Interviewer: The target is pyocin activator protein PrtN from Morganellaceae: MNTVFLLMAEFETATIPLSDIAERYLGMKPATAEQKASLGLLPLPTFRCNDSQKSPRMVHVSDLATLIDTKRKESKDAMDYVSRKNRTKNKAVHQ

The starting binder is a nanobody, numbered sequentially along its chain: QVKLEESGGGLVQAGGSLRLSCAASGRGVSRMALGWFRQTPGKERELVAAITGRTGDTHYADSVKGRFTISRDNAKSTVYLQMNSLKPEDTAVYYCAAISSRTLQEYWGPGTQVTVSS

Co-folded model of the target and the binder:
């Protein structure tokens, strides 16, 4: 399952309005996401397709996929770390 | 039911070109995202290029940007991959894939071998 391919199917575009991903993927209201984007505080790049402040702020599907895949990897690494630490802790108790 | 069948694979010299075709038939396929994946033995399939159904927006893997072009012809229910400036590293089985925007169900072709000799 490829995250870019899935996102292109879900959103039917390679450039996605920030408002469309704010709640599900960023956990914030669209207005909050817009404010954080203008301050450079979001965890992925955003852009406007033209110079107008009225044009919607967009996210490229590859950058959203990277965010998702990074969060997935961080969760897996945390699980592996806890498992290794529990094994190491158990061995230290029995040594 | 969606059916995908690749063609156009084969042996080609490094620096050469090859065009893959995928016949994509079935209800709603014109609205589906279509893509090309490739796989070498012992590795996972990797996305090479994808194209949306409604807007025709494209995406390419970094390793093929500027060399490969995906396109679709909805009248012929066909997606293409034009592969230029081929390298031995491009050697793989190439798979056509479709994914429904409504159900997210994936459909796969049987694959076609591309071999790039040095």

Where do they meet?

Designer: Mainly at the target's N-terminus: Met1 and Asn2, a largely hydrophobic helical stretch from Val4 to Glu10, and a loop carrying Glu12, Thr13 and Ala14. All structures and binding effects here are computed, not measured.

Interviewer: The first round changes the binder's alanine 33 to phenylalanine, threonine 55 to tyrosine and serine 101 to tyrosine. Ala33 touches target Ala9, Thr55 hydrogen-bonds to target Glu12's backbone, and Ser101 lies against that glutamate. What happens?

Designer: The design is predicted to bind far worse, with no reliable placement on the target. Three new rings may crowd the interface, though none can be blamed individually.

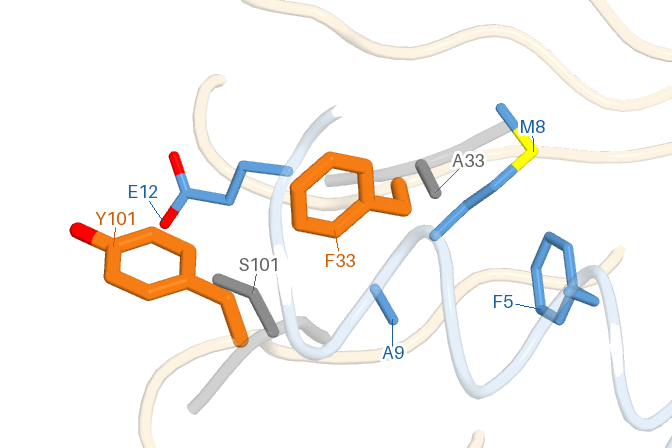
Alanine 33 to phenylalanine and serine 101 to tyrosine near target Ala9 and Glu12, with old side chains gray, new ones orange and target residues blue. In every panel, a dashed line is a polar contact in that particular model; some don't hold up in repeat predictions, and the text doesn't count them.

Interviewer: What about arginine 54 to lysine, alanine 97 to phenylalanine and glutamate 106 to glutamine? The originals respectively salt-bridge target Glu12, touch target Phe5 and touch target Met1.

Designer: That underperforms badly in silico, and the binding arrangement is uncertain. Perhaps a ring cannot fit where alanine meets target Phe5.

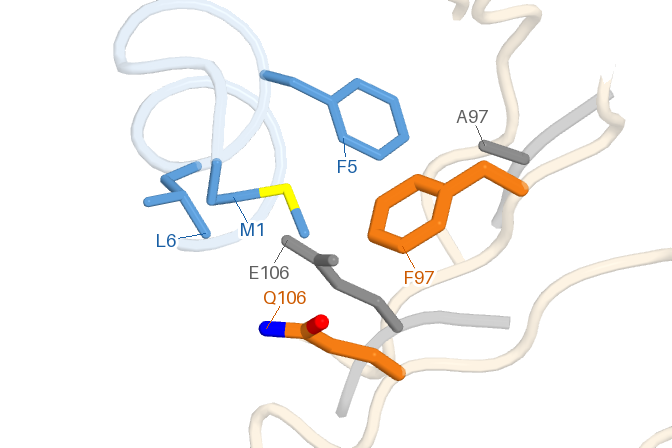
Alanine 97 to phenylalanine and glutamate 106 to glutamine beside target Met1, Phe5 and Leu6.

Interviewer: And alanine 33 to histidine, leucine 34 to phenylalanine and alanine 97 to valine? Ala33 meets target Ala9; Ala97 contacts target Phe5, which Leu34 only grazes.

Designer: Together they are predicted to be neutral. His33 adds a hydrogen bond to target Glu12, and binder Leu47 reaches target Phe5, but binder Ile99 loses target Leu6. These may cancel out.

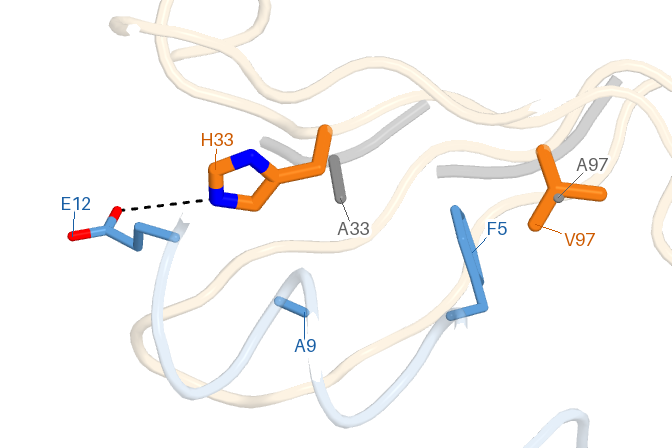
Alanine 33 to histidine and alanine 97 to valine near target Phe5, Ala9 and Glu12.

Interviewer: Take serine 30 to arginine, leucine 34 to methionine and glutamate 106 to glutamine. Ser30 has no lasting contact, Leu34 brushes target Phe5, and Glu106 meets target Met1.

Designer: The prediction hardly moves. Each new residue behaves like its predecessor, although binder Ala33 loses target Ala9. The starting design remains the running best.

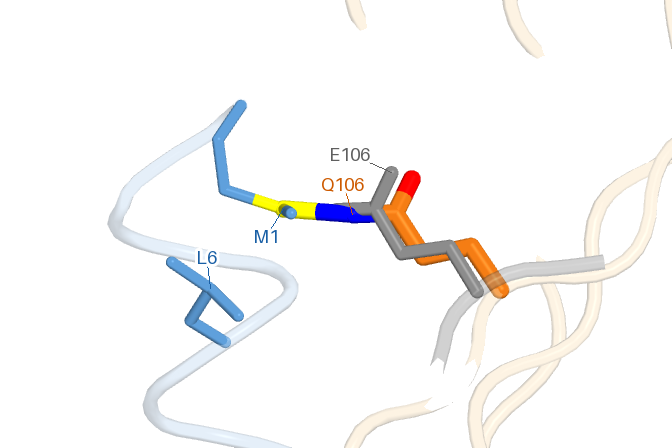
Glutamate 106 to glutamine beside target Met1 and Leu6.

Interviewer: How about isoleucine 99 to methionine, in CDR3? The isoleucine rests on target Phe5, Leu6 and Ala9.

Designer: It is predicted to boost binding and becomes the running best. Met99 keeps those partners, while binder Leu104 gains target Glu10. An unbranched, flexible side chain may let the loop settle more closely against the helix.

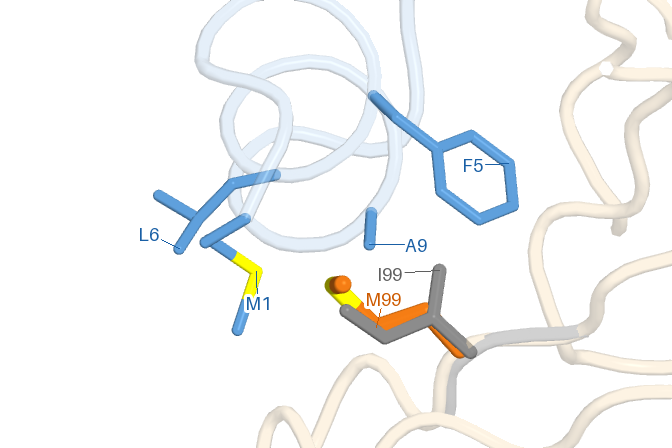
Isoleucine 99 to methionine among target Met1, Phe5, Leu6 and Ala9.

Interviewer: Now alanine 33 to valine, leucine 104 to phenylalanine and glutamate 106 to glutamine. Here Ala33 contacts target Phe5 and Ala9, Leu104 covers target Leu6, Ala9 and Glu10, and Glu106 skims target Met1.

Designer: The trio comes out ahead in the prediction and is carried forward. Val33 keeps alanine's partners, Phe104 gives up target Leu6, and Gln106 lies more firmly against target Met1. Binder Ser101 loses a hydrogen bond to target Glu12. Fuller hydrophobic packing around target Ala9 could explain the gain, but the credit is shared.

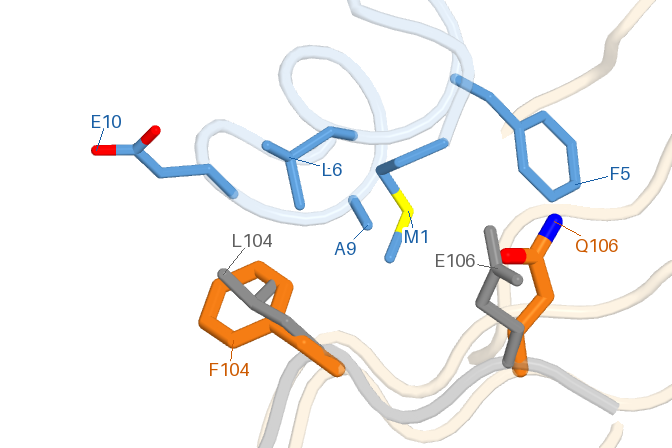
Leucine 104 to phenylalanine and glutamate 106 to glutamine near target Met1, Phe5, Ala9 and Glu10.

Interviewer: What does glycine 56 to arginine do, at a CDR2 position with no regular target contact?

Designer: It is predicted to be neutral. Arginine finds no partner either, so its charge presumably has nothing to contribute.

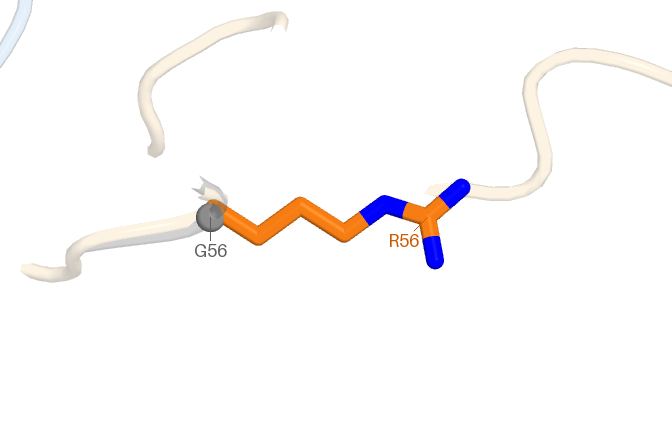
Glycine 56 to arginine, with no target residue close enough to show.

Interviewer: And serine 30 to glycine, in CDR1? That serine doesn't engage the target.

Designer: Predicted binding stays level. Glycine also stays clear of the target, suggesting this side chain matters little.

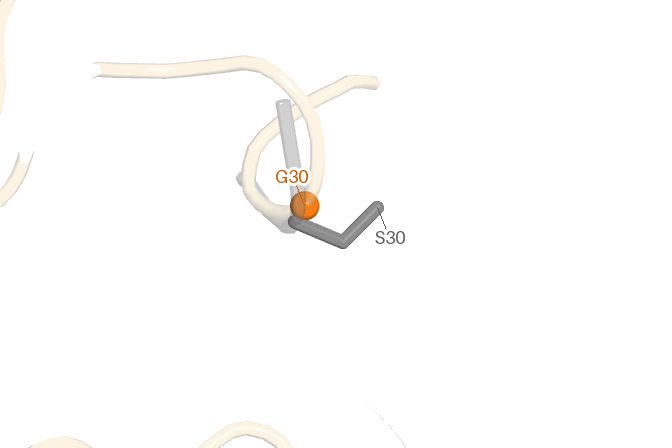
Serine 30 to glycine, with no target residue near enough to draw.

Interviewer: Consider glycine 56 to arginine, histidine 59 to phenylalanine and glutamine 105 to threonine. Only His59 makes consistent contact, with target Val4 and Met8.

Designer: The combination ties with the running best in silico. Phe59 keeps both partners and binder Leu47 gains target Phe5, while binder Arg54 loses its salt bridge to target Glu12. Arg56 and Thr105 remain unengaged.

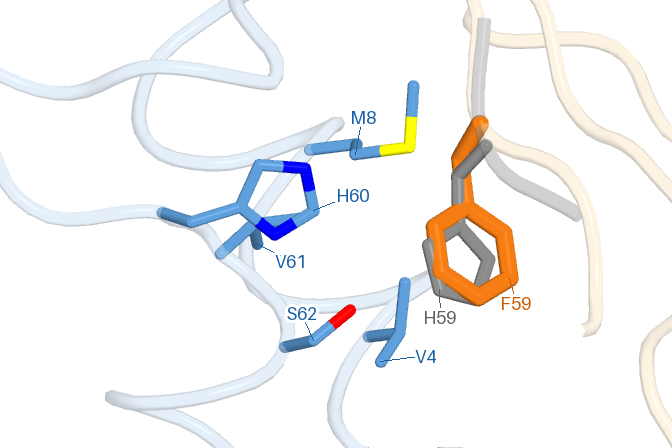
Histidine 59 to phenylalanine near target Val4, Met8 and Val61.

Interviewer: What about histidine 59 to phenylalanine alone, where histidine lies on target Val4 and Met8?

Designer: There is no appreciable predicted change, so it isn't kept. Phenylalanine covers the same pair, and binder Leu47 again reaches target Phe5. Either ring seems to suit this hydrophobic patch.

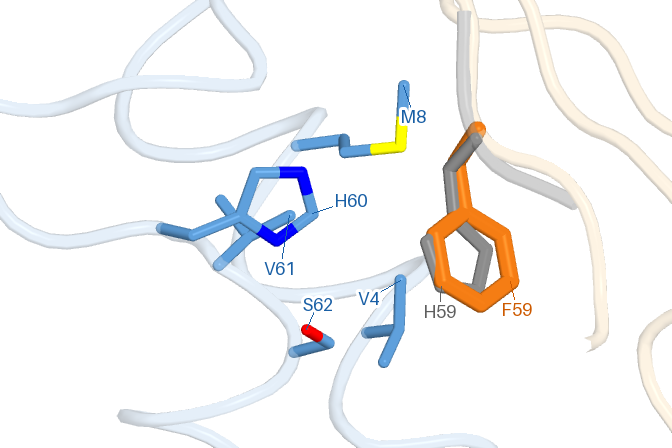
Histidine 59 to phenylalanine beside target Val4, Met8 and Ser62.

Interviewer: Suppose we change histidine 59 to arginine, alanine 98 to serine and methionine 99 to threonine. His59 meets target Val4 and Met8, Ala98 grazes target Phe5, and Met99 spans target Met1, Phe5, Leu6 and Ala9.

Designer: These replacements are predicted to be severely deleterious, leaving no dependable model of the complex. All add polarity or charge near a hydrophobic surface, and threonine lacks methionine's reach, which plausibly undermines packing.

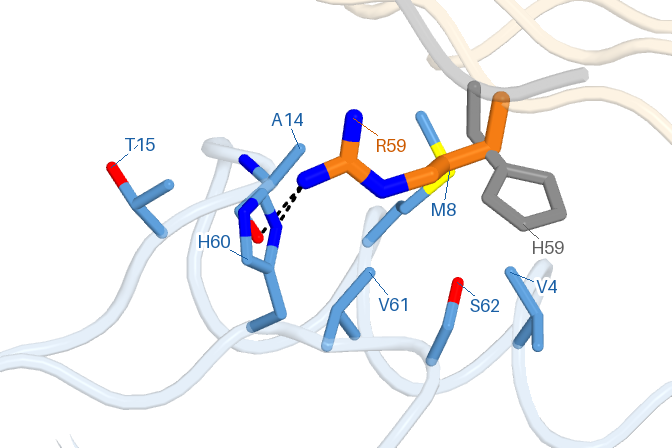
Histidine 59 to arginine near target Val4, Met8, Ala14 and Thr15.

Interviewer: How do threonine 55 to tyrosine, histidine 59 to phenylalanine and serine 101 to valine fare? Thr55 bonds to target Glu12's backbone, His59 touches target Val4 and Met8, and Ser101 touches target Ala9 and Glu12.

Designer: This design outperforms the running best in silico and takes its place. Tyr55 loses the bond and has no stable contact. Phe59 and Val101 retain their partners, and binder Leu47 gains target Phe5. Since Phe59 alone is neutral, the gain probably involves the others, perhaps valine's greater nonpolar surface against target Ala9. Tyr55 is also evidently not enough to explain the first round's result.

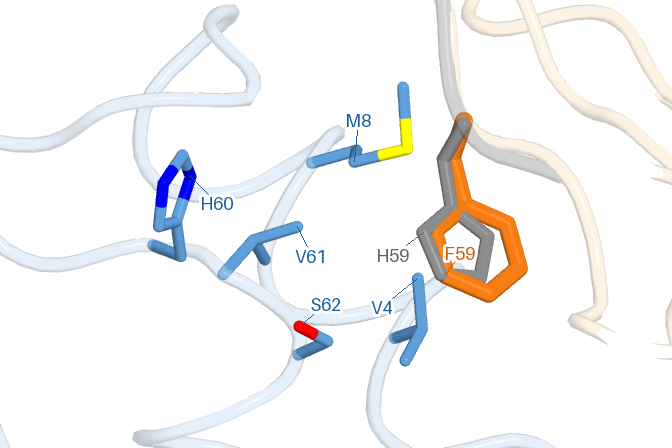
Histidine 59 to phenylalanine with target Val4, Met8 and His60.

Interviewer: Then leucine 34 to asparagine, isoleucine 51 to leucine and phenylalanine 59 to leucine? Leu34 brushes target Phe5, Ile51 brushes target Met8, and Phe59 covers target Val4 and Met8.

Designer: They come out far behind in the prediction. Leu59 keeps its partners, but Leu51 loses touch. Binder Leu47 and Gln106 lose target Phe5, and binder Asp57 loses its hydrogen bond to target Thr13. Positions 34 and 51 typically face a nanobody's core, so disturbed internal packing may shift the loops.

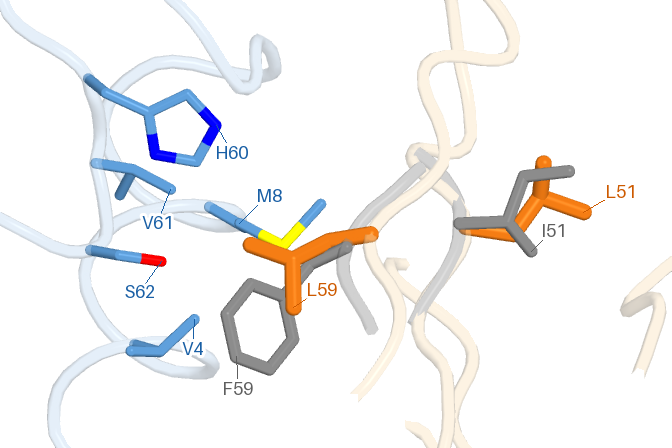
Phenylalanine 59 to leucine and isoleucine 51 to leucine near target Val4 and Met8.

Interviewer: What of glutamine 106 to phenylalanine? The glutamine now rests against target Met1 and Phe5.

Designer: It is predicted to diminish binding. The ring touches the same residues, so the contacts don't explain the loss.

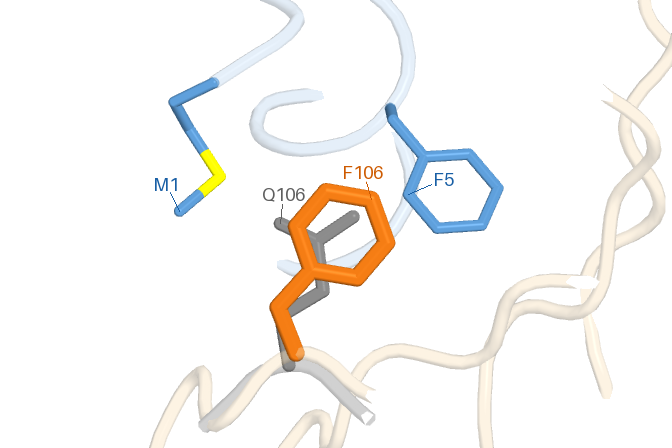
Glutamine 106 to phenylalanine beside target Met1 and Phe5.

Interviewer: And valine 33 to leucine, where valine contacts target Phe5, Met8 and Ala9?

Designer: The two are about even in silico, and valine stays. Leucine keeps those partners and binder Phe59 gains target His60. However, binder Thr52 loses target Met8 and Thr13, and binder Asp57 loses its bond to target Ala14's backbone. The extra bulk may nudge CDR2 aside.

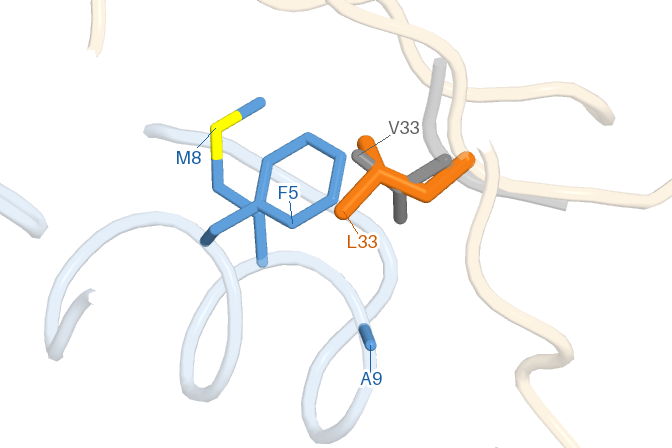
Valine 33 to leucine against target Phe5, Met8 and Ala9.

Interviewer: Take leucine 34 to valine, phenylalanine 59 to leucine and phenylalanine 104 to methionine. Leu34 skims target Phe5, Phe59 meets target Val4 and Met8, and Phe104 meets target Ala9 and Glu10.

Designer: Predicted binding is much worse. Met104 loses target Glu10, binder Val33 loses target Met8, and binder Gln106 loses target Phe5. Binder Asp57's bond to target Thr13 also goes. Both designs with Leu59 fall sharply, hinting that a ring matters there, but both also shrink residue 34.

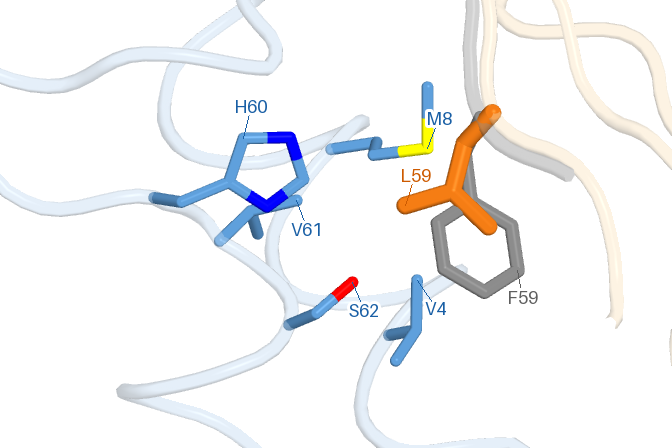
Phenylalanine 59 to leucine beside target Val4, Met8 and Val61.

Interviewer: What about leucine 34 to valine, alanine 50 to glycine and aspartate 57 to glutamate? Leu34 grazes target Phe5, Ala50 touches target Phe5 and Met8, and Asp57 lies against and hydrogen-bonds to target Thr13 and Ala14.

Designer: That underperforms in silico. Gly50 loses target Phe5 and scarcely reaches target Met8. Glu57 keeps both bonds but no longer nestles against target Ala14, and binder Gln106 loses target Phe5. Removing alanine's methyl may leave a gap, though Val34 or Glu57 could also contribute.

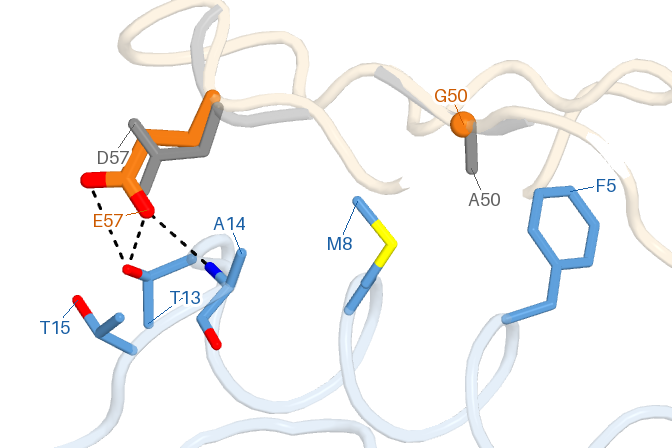
Aspartate 57 to glutamate and alanine 50 to glycine near target Phe5, Met8, Thr13 and Ala14.

Interviewer: Which design is best overall?

Designer: The one carrying Val33, Tyr55, Phe59, Met99, Val101, Phe104 and Gln106. It is predicted to bind far better than the start, with a confidently modelled interface: QVKLEESGGGLVQAGGSLRLSCAASGRGVSRMVLGWFRQTPGKERELVAAITGRYGDTFYADSVKGRFTISRDNAKSTVYLQMNSLKPEDTAVYYCAAMSVRTFQQYWGPGTQVTVSS

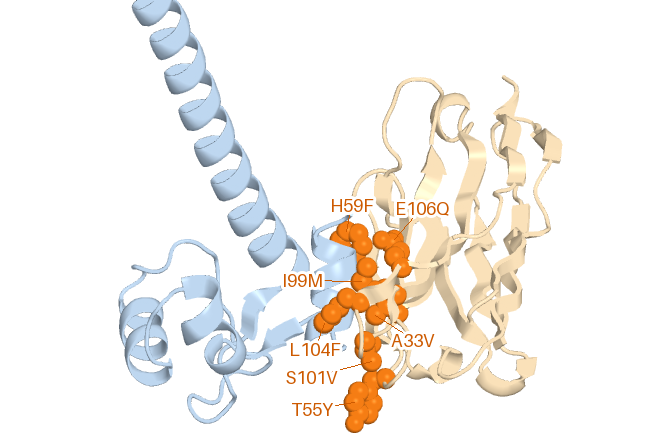
The final complex, with the target pale blue, the binder pale orange and side chains differing from the start as orange spheres.

Interviewer: So what does this target want?

Designer: The predictions favor close hydrophobic packing on its first helix. Binder Val33, Phe37, Leu47, Ala50, Ala97 and flexible Met99 surround target Phe5. A ring at binder position 59 covers target Val4 and Met8, while binder Val101 and Phe104 flank target Ala9. Beside target Met1, glutamine is preferred to phenylalanine at binder position 106.

The target's loop takes polar partners: binder Asp57 hydrogen-bonds to target Thr13 and Ala14, binder Thr52 lies alongside, and binder Arg31 salt-bridges target Glu12.

On the binder, the predictions discourage crowding positions 33, 97 and 101 with large rings, putting arginine at 59 or threonine at 99, and shrinking residues 34 or 50. Those cautions come from combined replacements, so each is tentative.